Scientist: The target is a GyrI-like small molecule binding domain-containing protein from Maribellus, possibly just one domain of it, paired with a 94-residue minibinder.

Target sequence: MKKIDFKKEYKELFRQSDKKVSYIVSPELNYLTIEGKGHPEKNTGFEQKIGALYGVAYTLKFMFKNPDFQPPEYFDFVIPPMETFWYMNDCDGFDVNRPNDWRWTLLLMQAGYITPPHIEHAKNELIKKGKTNDFTKDLQLKKIKEEKAVQLLHIGPYNQVGETVEKLMKELESKGLEPYGKYREIYLNDSRRVPPEKLKTICRLPFRESL

Starting binder: MIDDDERFNLRRLLKLLLIFAEQAGDRGFYQAARAYNVNDDQFDEEDREYLLVVAEEFLDFLENFDDDDDNFDIDREDARRMRRAIRKLADKLR

Modelled complex:
Amino acid sequence: MKKIDFKKEYKELFRQSDKKVSYIVSPELNYLTIEGKGHPEKNTGFEQKIGALYGVAYTLKFMFKNPDFQPPEYFDFVIPPMETFWYMNDCDGFDVNRPNDWRWTLLLMQAGYITPPHIEHAKNELIKKGKTNDFTKDLQLKKIKEEKAVQLLHIGPYNQVGETVEKLMKELESKGLEPYGKYREIYLNDSRRVPPEKLKTICRLPFRESL
Amino acid sequence: MIDDDERFNLRRLLKLLLIFAEQAGDRGFYQAARAYNVNDDQFDEEDREYLLVVAEEFLDFLENFDDDDDNFDIDREDARRMRRAIRKLADKLR
């Protein structure tokens, strides 16, 4: 049985030029999520939460190898790129100079047939086996829709995404639009082995019409 | 229950998964595998079945690899080498 690849099913969300801004609409999609606060590198649990996220995702794939556990509309799928919302609770923008106040939500897209009971079962299996960490219990399944967003591919170090976001901001301003909602990043490759100059991140900025 | 030969090959599979997932620059496969300790002598049947699922997912990734897609830090020859090594161990564990 061929696996569904969400990058190919939702090409407008995952295929992006680094030169031309795209306007996108995301349907309501299913996401395994976990929230956090503060700088990723300062004892915020960022790496452990990534581990919990993928631990549950692969446990689900293991569970669904049993046909008796498969939901009626089951299909196998490739685990898609991880995404992150970045935001602040006390303002509409994001202040790079206030890392202790950063808020973030890690996201991993799931097939629509996955339900909260499936997630709870996978969590319980991981906890029972002792093959997870304390953050696994905090994972939640959420449906998320984005009606209006712009996006652009960033090629380069993560600390330079501000340049790409600035291009998105100028695009919106030129059209009488303004940012509205949570800034999102989609990581097309993994920073552990990829040189910073080759990192590929889709920067996505929801918007609304200006006054 | 798994026997000594299966345990030996399962450790080797886990070691290769950790090394190759890191070389490929794929966070998901690395995270899925690193829950296990390479030196652990306490693998059971469910551990084998789980790690075989992770291995099959990684094999599928490597078989569908497109080296024209510069999202990954490996080339097609690397992918073929990794596939051969992983498949050989996975076949012994089935």

Where is the site?

Colleague: It centers on a target helix bearing Y54, Y58 and F62, bordered by lysines such as K3, K61, K129 and K131 and by a loop containing D190 and R192. All structures and effects here come from a model's prediction of the interface, with nothing measured in a lab.

Scientist: Each trial changes the parent, meaning the best binder so far. What does F29W do? F29, in helix 2, rests against target Y58.

Colleague: It is predicted to be strongly deleterious. Tryptophan only grazes Y58, and binder contacts with target K129 and K131 rearrange. The larger ring probably cannot settle where phenylalanine does.

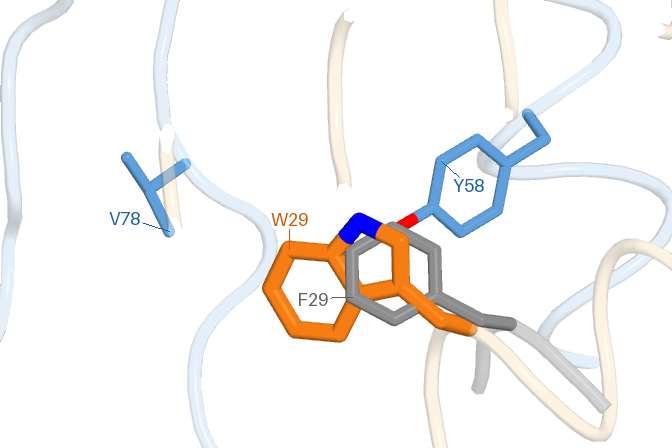
F29W near target Y58 and V78, with the old side chain gray, the new one orange and target residues blue. In every panel, a dashed line is a polar contact in that particular model; only those that persist from model to model count as bonds in the text.

Scientist: What about E46V with Y50A, in helix 3? E46 sits near the like-charged target E125, and Y50 lies against target Y58 and F62.

Colleague: The modelled interface deteriorates. Valine meets target K129, while alanine leaves Y58 and hardly reaches F62. Lost aromatic packing is a plausible cause, though the pair doesn't separate the two changes.

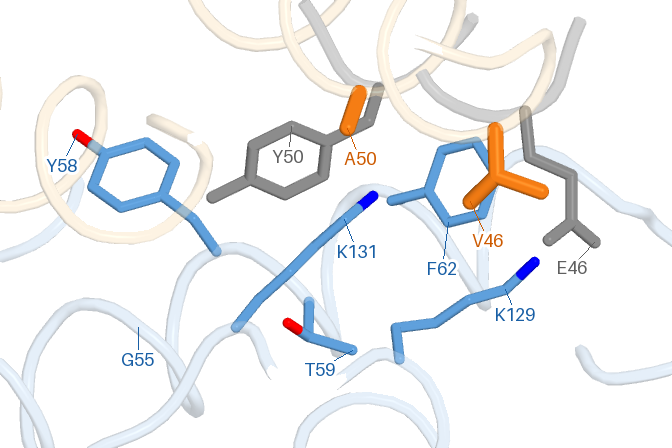
E46V and Y50A with target Y58, F62 and K129.

Scientist: And R27K? This helix 2 arginine touches target I50 and Y54, and holds target D190 by a salt bridge and a backbone hydrogen bond.

Colleague: That is computed to be unfavorable. Lysine keeps the backbone bond, but shifts its salt bridge to target E47, leaves Y54 and approaches the positive target R192. Lost packing and charge repulsion may both contribute.

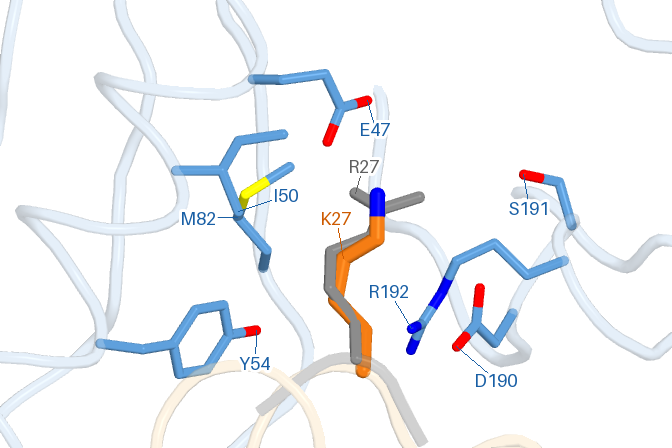
R27K with target E47, Y54, D190 and R192.

Scientist: How does Y50I fare, replacing the tyrosine that spans target Y58 and F62?

Colleague: It underperforms in silico. Isoleucine retains F62 but loses Y58, despite new binder salt bridges to target K129 nearby. Hydrophobicity alone seems insufficient without the ring's reach.

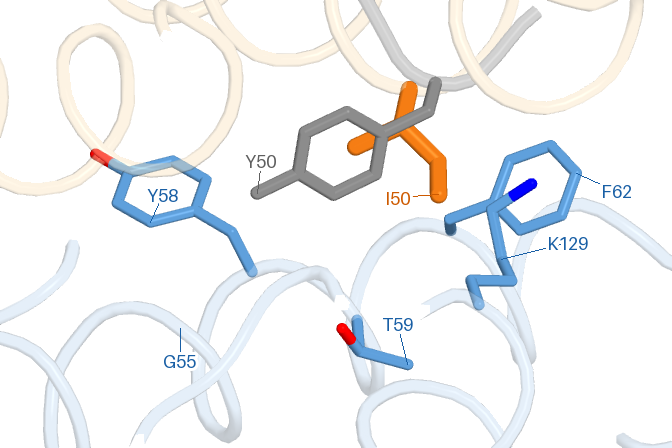
Y50I with target Y58, T59 and F62.

Scientist: Then Y50Q with E57Q? Besides that same tyrosine, this replaces a helix 3 glutamate that touches target Y58, forms salt bridges with target K3 and K61, and lies near the acidic target D76.

Colleague: The pair is predicted to destabilize the complex severely. The binder cannot be placed reliably, so there are no contacts to interpret. Losing the tyrosine could matter again, but neither change is isolated.

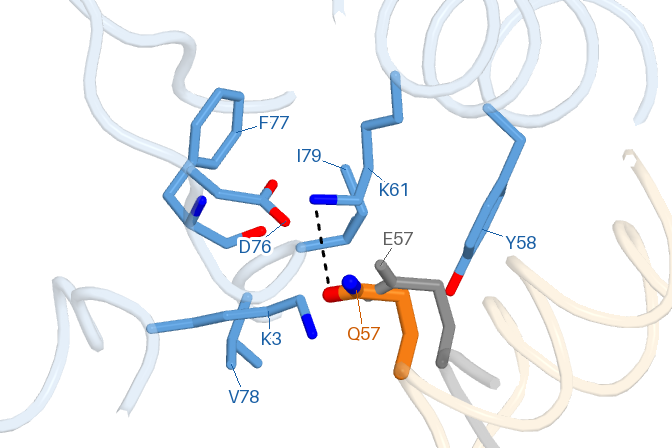
E57Q with target K3, Y58, K61 and D76.

Scientist: What happens with G28Q? That helix 2 glycine only brushes target Y54 and Y58.

Colleague: The modelled interface improves, and this becomes the parent. Glutamine nestles against target Y54 and I79, hydrogen bonding to Y58 and to the backbone of I79. It appears to fill vacant space while finding partners for its amide, and it generally suits a helix better than glycine.

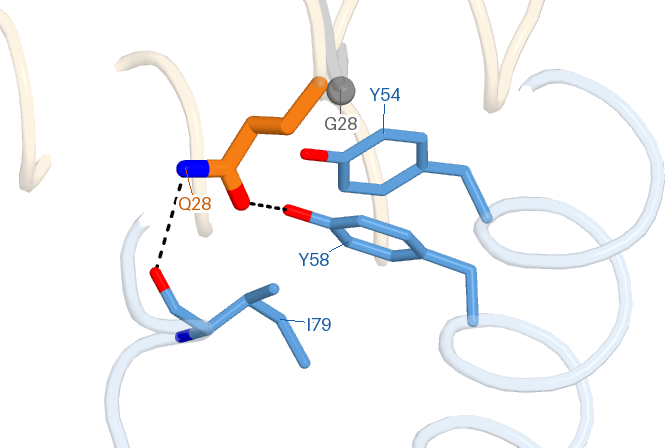
G28Q with target Y54, Y58 and I79.

Scientist: And N71S? This loop asparagine touches target L188 and makes a backbone hydrogen bond with target N189.

Colleague: It is predicted to be deleterious. Serine still touches N189 but gives up both of those interactions, and binder D70 loses a backbone bond to target K200. Asparagine may help position this loop.

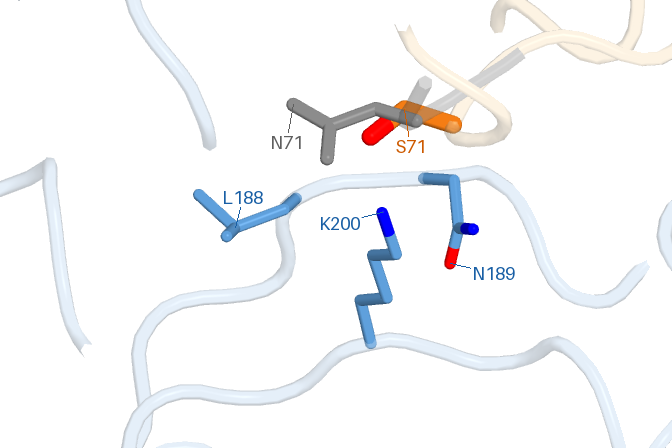
N71S with target L188, N189 and K200.

Scientist: What of E22Y with D44A? In the parent, helix 1's E22 lies along target R192 and R193, with a salt bridge to R192. D44, in a loop, just skims target K129.

Colleague: Together they are computed to be highly unfavorable, and no trustworthy arrangement emerges. Both remove negative charge near positive target residues, which may explain it, but their shares are unknown.

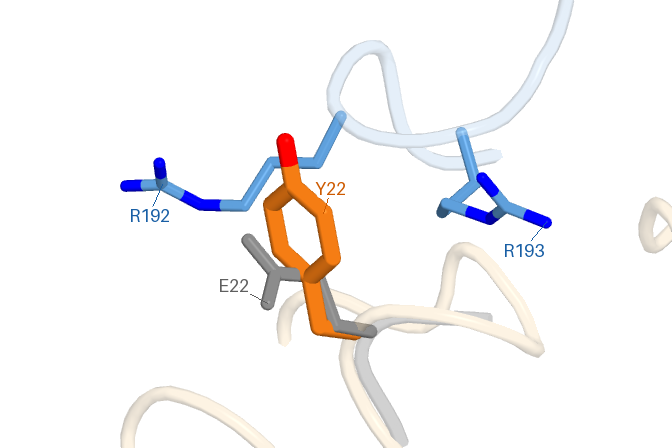
E22Y with target R192 and R193.

Scientist: How about A35W? The alanine sits in a loop, against target K131.

Colleague: The modelled interface deteriorates sharply. Tryptophan touches target G51, A52, G55 and K131 through N133, and hydrogen bonds to the backbone of G51. Those added contacts don't explain the result; perhaps the bulky ring strains the surrounding fit.

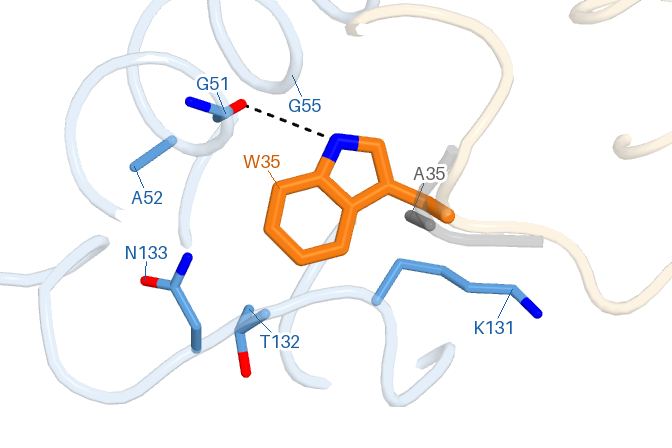
A35W with target G51, A52, G55 and K131.

Scientist: And F29E with E46P? F29 leans on target Y58, while E46 now touches target F62 and pairs with target K129, still close to E125.

Colleague: This underperforms badly in silico, leaving the binder's placement uncertain. A charge replacing an aromatic contact could be costly, as could a proline in a helix, so neither can be singled out.

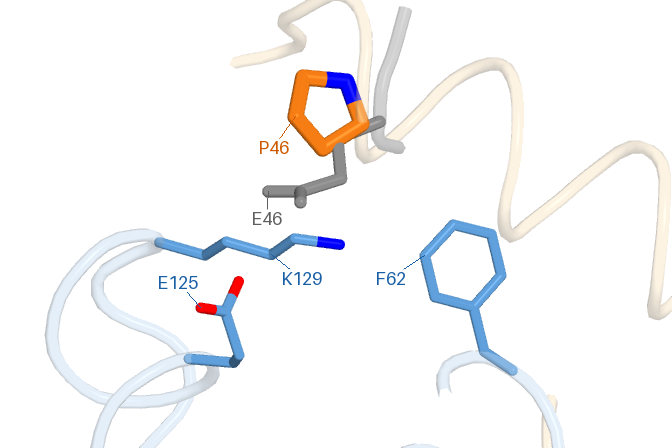
E46P with target F62, E125 and K129.

Scientist: What does E46T do alone, replacing that glutamate between target F62, E125 and K129?

Colleague: It is predicted to destabilize the complex. Threonine touches F62 and K129 without a salt bridge, and binder G25 loses a backbone bond to target D190. Relieving repulsion from E125 apparently doesn't compensate, and threonine is also less suited to helices.

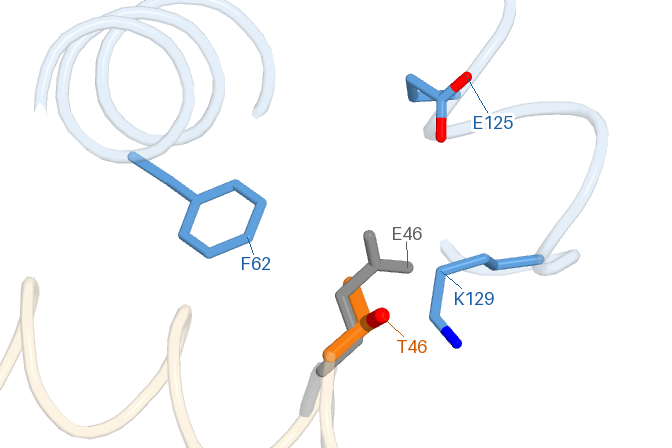
E46T with target F62, E125 and K129.

Scientist: What about E49G? This helix 3 glutamate lies against target F62.

Colleague: It is predicted to be beneficial and is carried forward with G28Q. Glycine scarcely meets F62, and no new contact accounts for the gain. Possibly a long, charged side chain is an awkward neighbor for that ring.

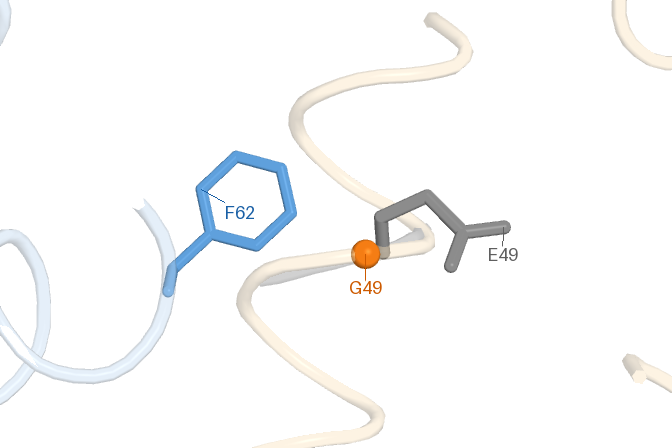
E49G beside target F62.

Scientist: Then G49R, replacing the glycine that now just grazes target F62?

Colleague: That is computed to be very unfavorable. Arginine restores contact with F62, while binder Y50 loses touch with target T59. Glycine beats long side chains of either charge here, which suggests that bulk is the difficulty.

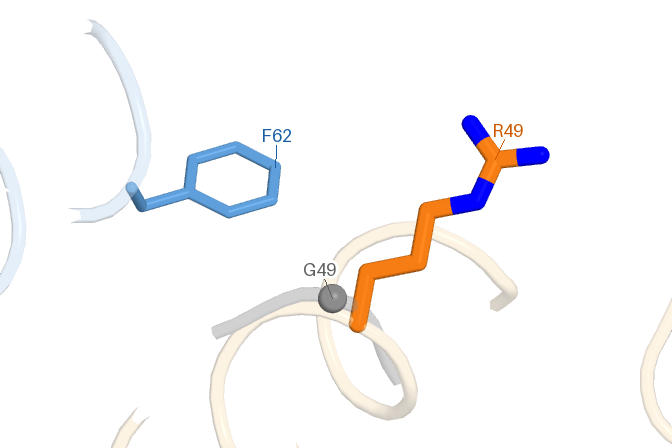
G49R beside target F62.

Scientist: And D44S, at the loop aspartate with only a glancing contact to target K129?

Colleague: It underperforms in silico. Serine has no lasting target contact, and binder D47 loses its salt bridge to K129. The aspartate may support the loop's shape or add to the attraction toward that lysine.

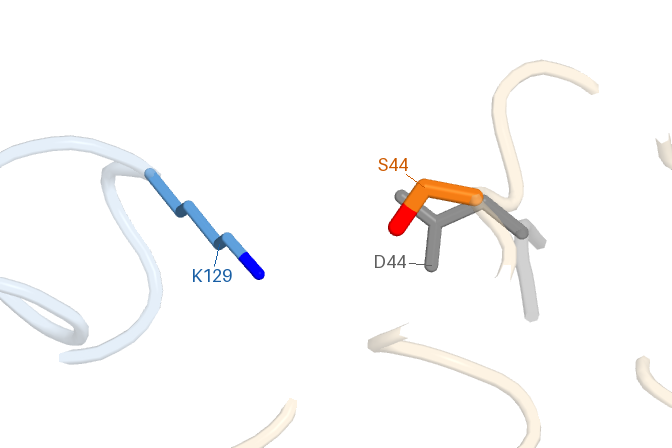
D44S near target K129.

Scientist: How do R27Q and E57N fare together? R27 touches target Y54 and holds target D190 by its salt bridge and backbone bond. E57 touches target Y58 and pairs with target K3 and K61, near target D76.

Colleague: The pair is predicted to stabilize the complex, and both changes join the parent. Q27 stays against Y54 and D190, without the salt bridge or backbone bond. N57 stays against Y58 and hydrogen bonds to K61, giving up the salt bridges but also the like-charge encounter with D76. Neutral amides may suit these patches of mixed charge, though neither change can be credited alone.

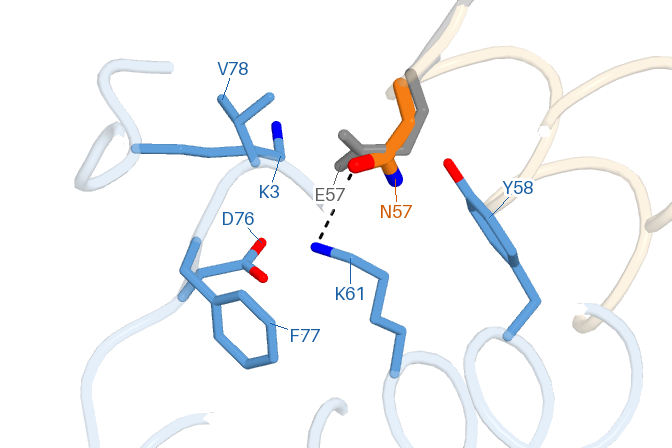
E57N with target K3, Y58, K61 and D76.

Scientist: What happens with V53A? The helix 3 valine fits against target K61, F62 and K65.

Colleague: It is predicted to be markedly deleterious. Alanine makes only faint contact with target Y58, F62 and K65, and binder Y50 loses F62 too. Valine probably fills the space between the ring and the lysines' hydrocarbon stems, supporting the neighboring packing.

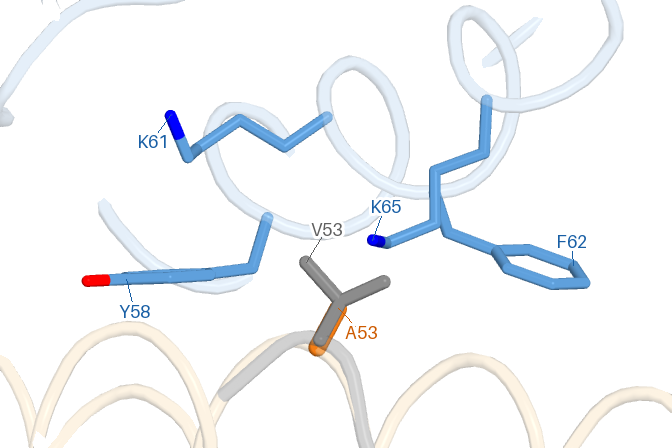
V53A with target Y58, K61, F62 and K65.

Scientist: And A35V, at the loop alanine against target K131?

Colleague: It is predicted to be neutral, so the parent keeps alanine. Valine touches the same lysine. There seems to be room for a modest increase in size, though not for tryptophan.

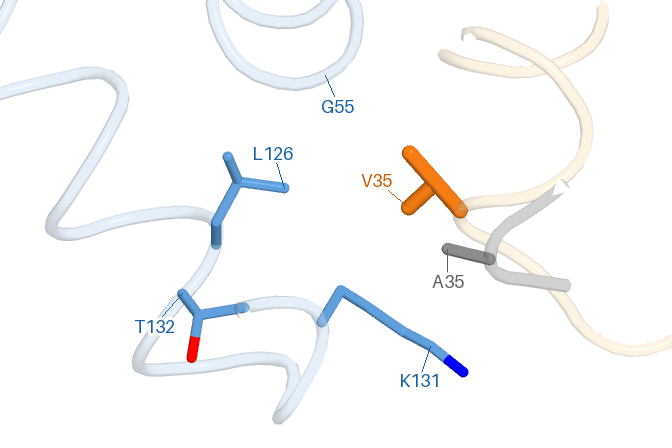
A35V with target G55, L126, K131 and T132.

Scientist: Which design comes out best overall?

Colleague: The one carrying R27Q, G28Q, E49G and E57N. It far outperforms the start in silico, and its interface is predicted with confidence.

Final binder: MIDDDERFNLRRLLKLLLIFAEQAGDQQFYQAARAYNVNDDQFDEEDRGYLLVVAENFLDFLENFDDDDDNFDIDREDARRMRRAIRKLADKLR

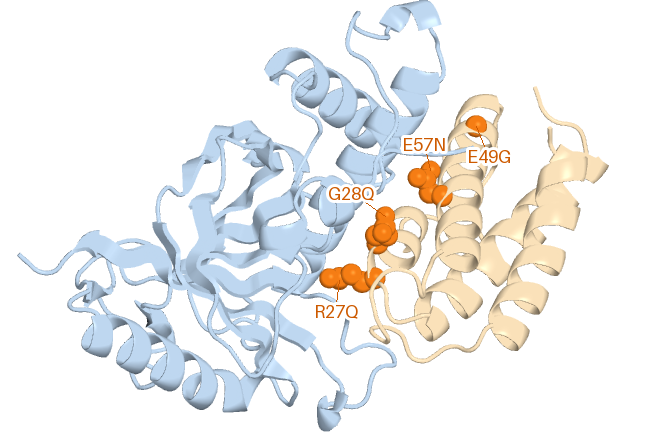
The final complex, with the target pale blue, the binder pale orange and side chains that differ from the start as orange spheres.

Scientist: So what does this target want from a binder?

Colleague: The predictions favor closely fitted packing around target Y54, Y58 and F62. On the binder, that means glutamine at 28 for filling space and hydrogen bonding, phenylalanine at 29, tyrosine at 50 and valine at 53. They favor glycine at 49, alanine or valine at 35, and asparagine at 71. Glutamine at 27 and asparagine at 57 are favored as a pair.

Around the rim, they favor keeping binder D44 and E46 near target K129. Binder E22 pairs with target R192, though its contribution is not isolated.

They argue against tryptophan at 29 or 35, lysine at 27, long charged side chains at 49, and smaller replacements at 50 or 53. Extra contacts or salt bridges are not reliably an advantage in these models; how well a side chain fits its place appears to matter more.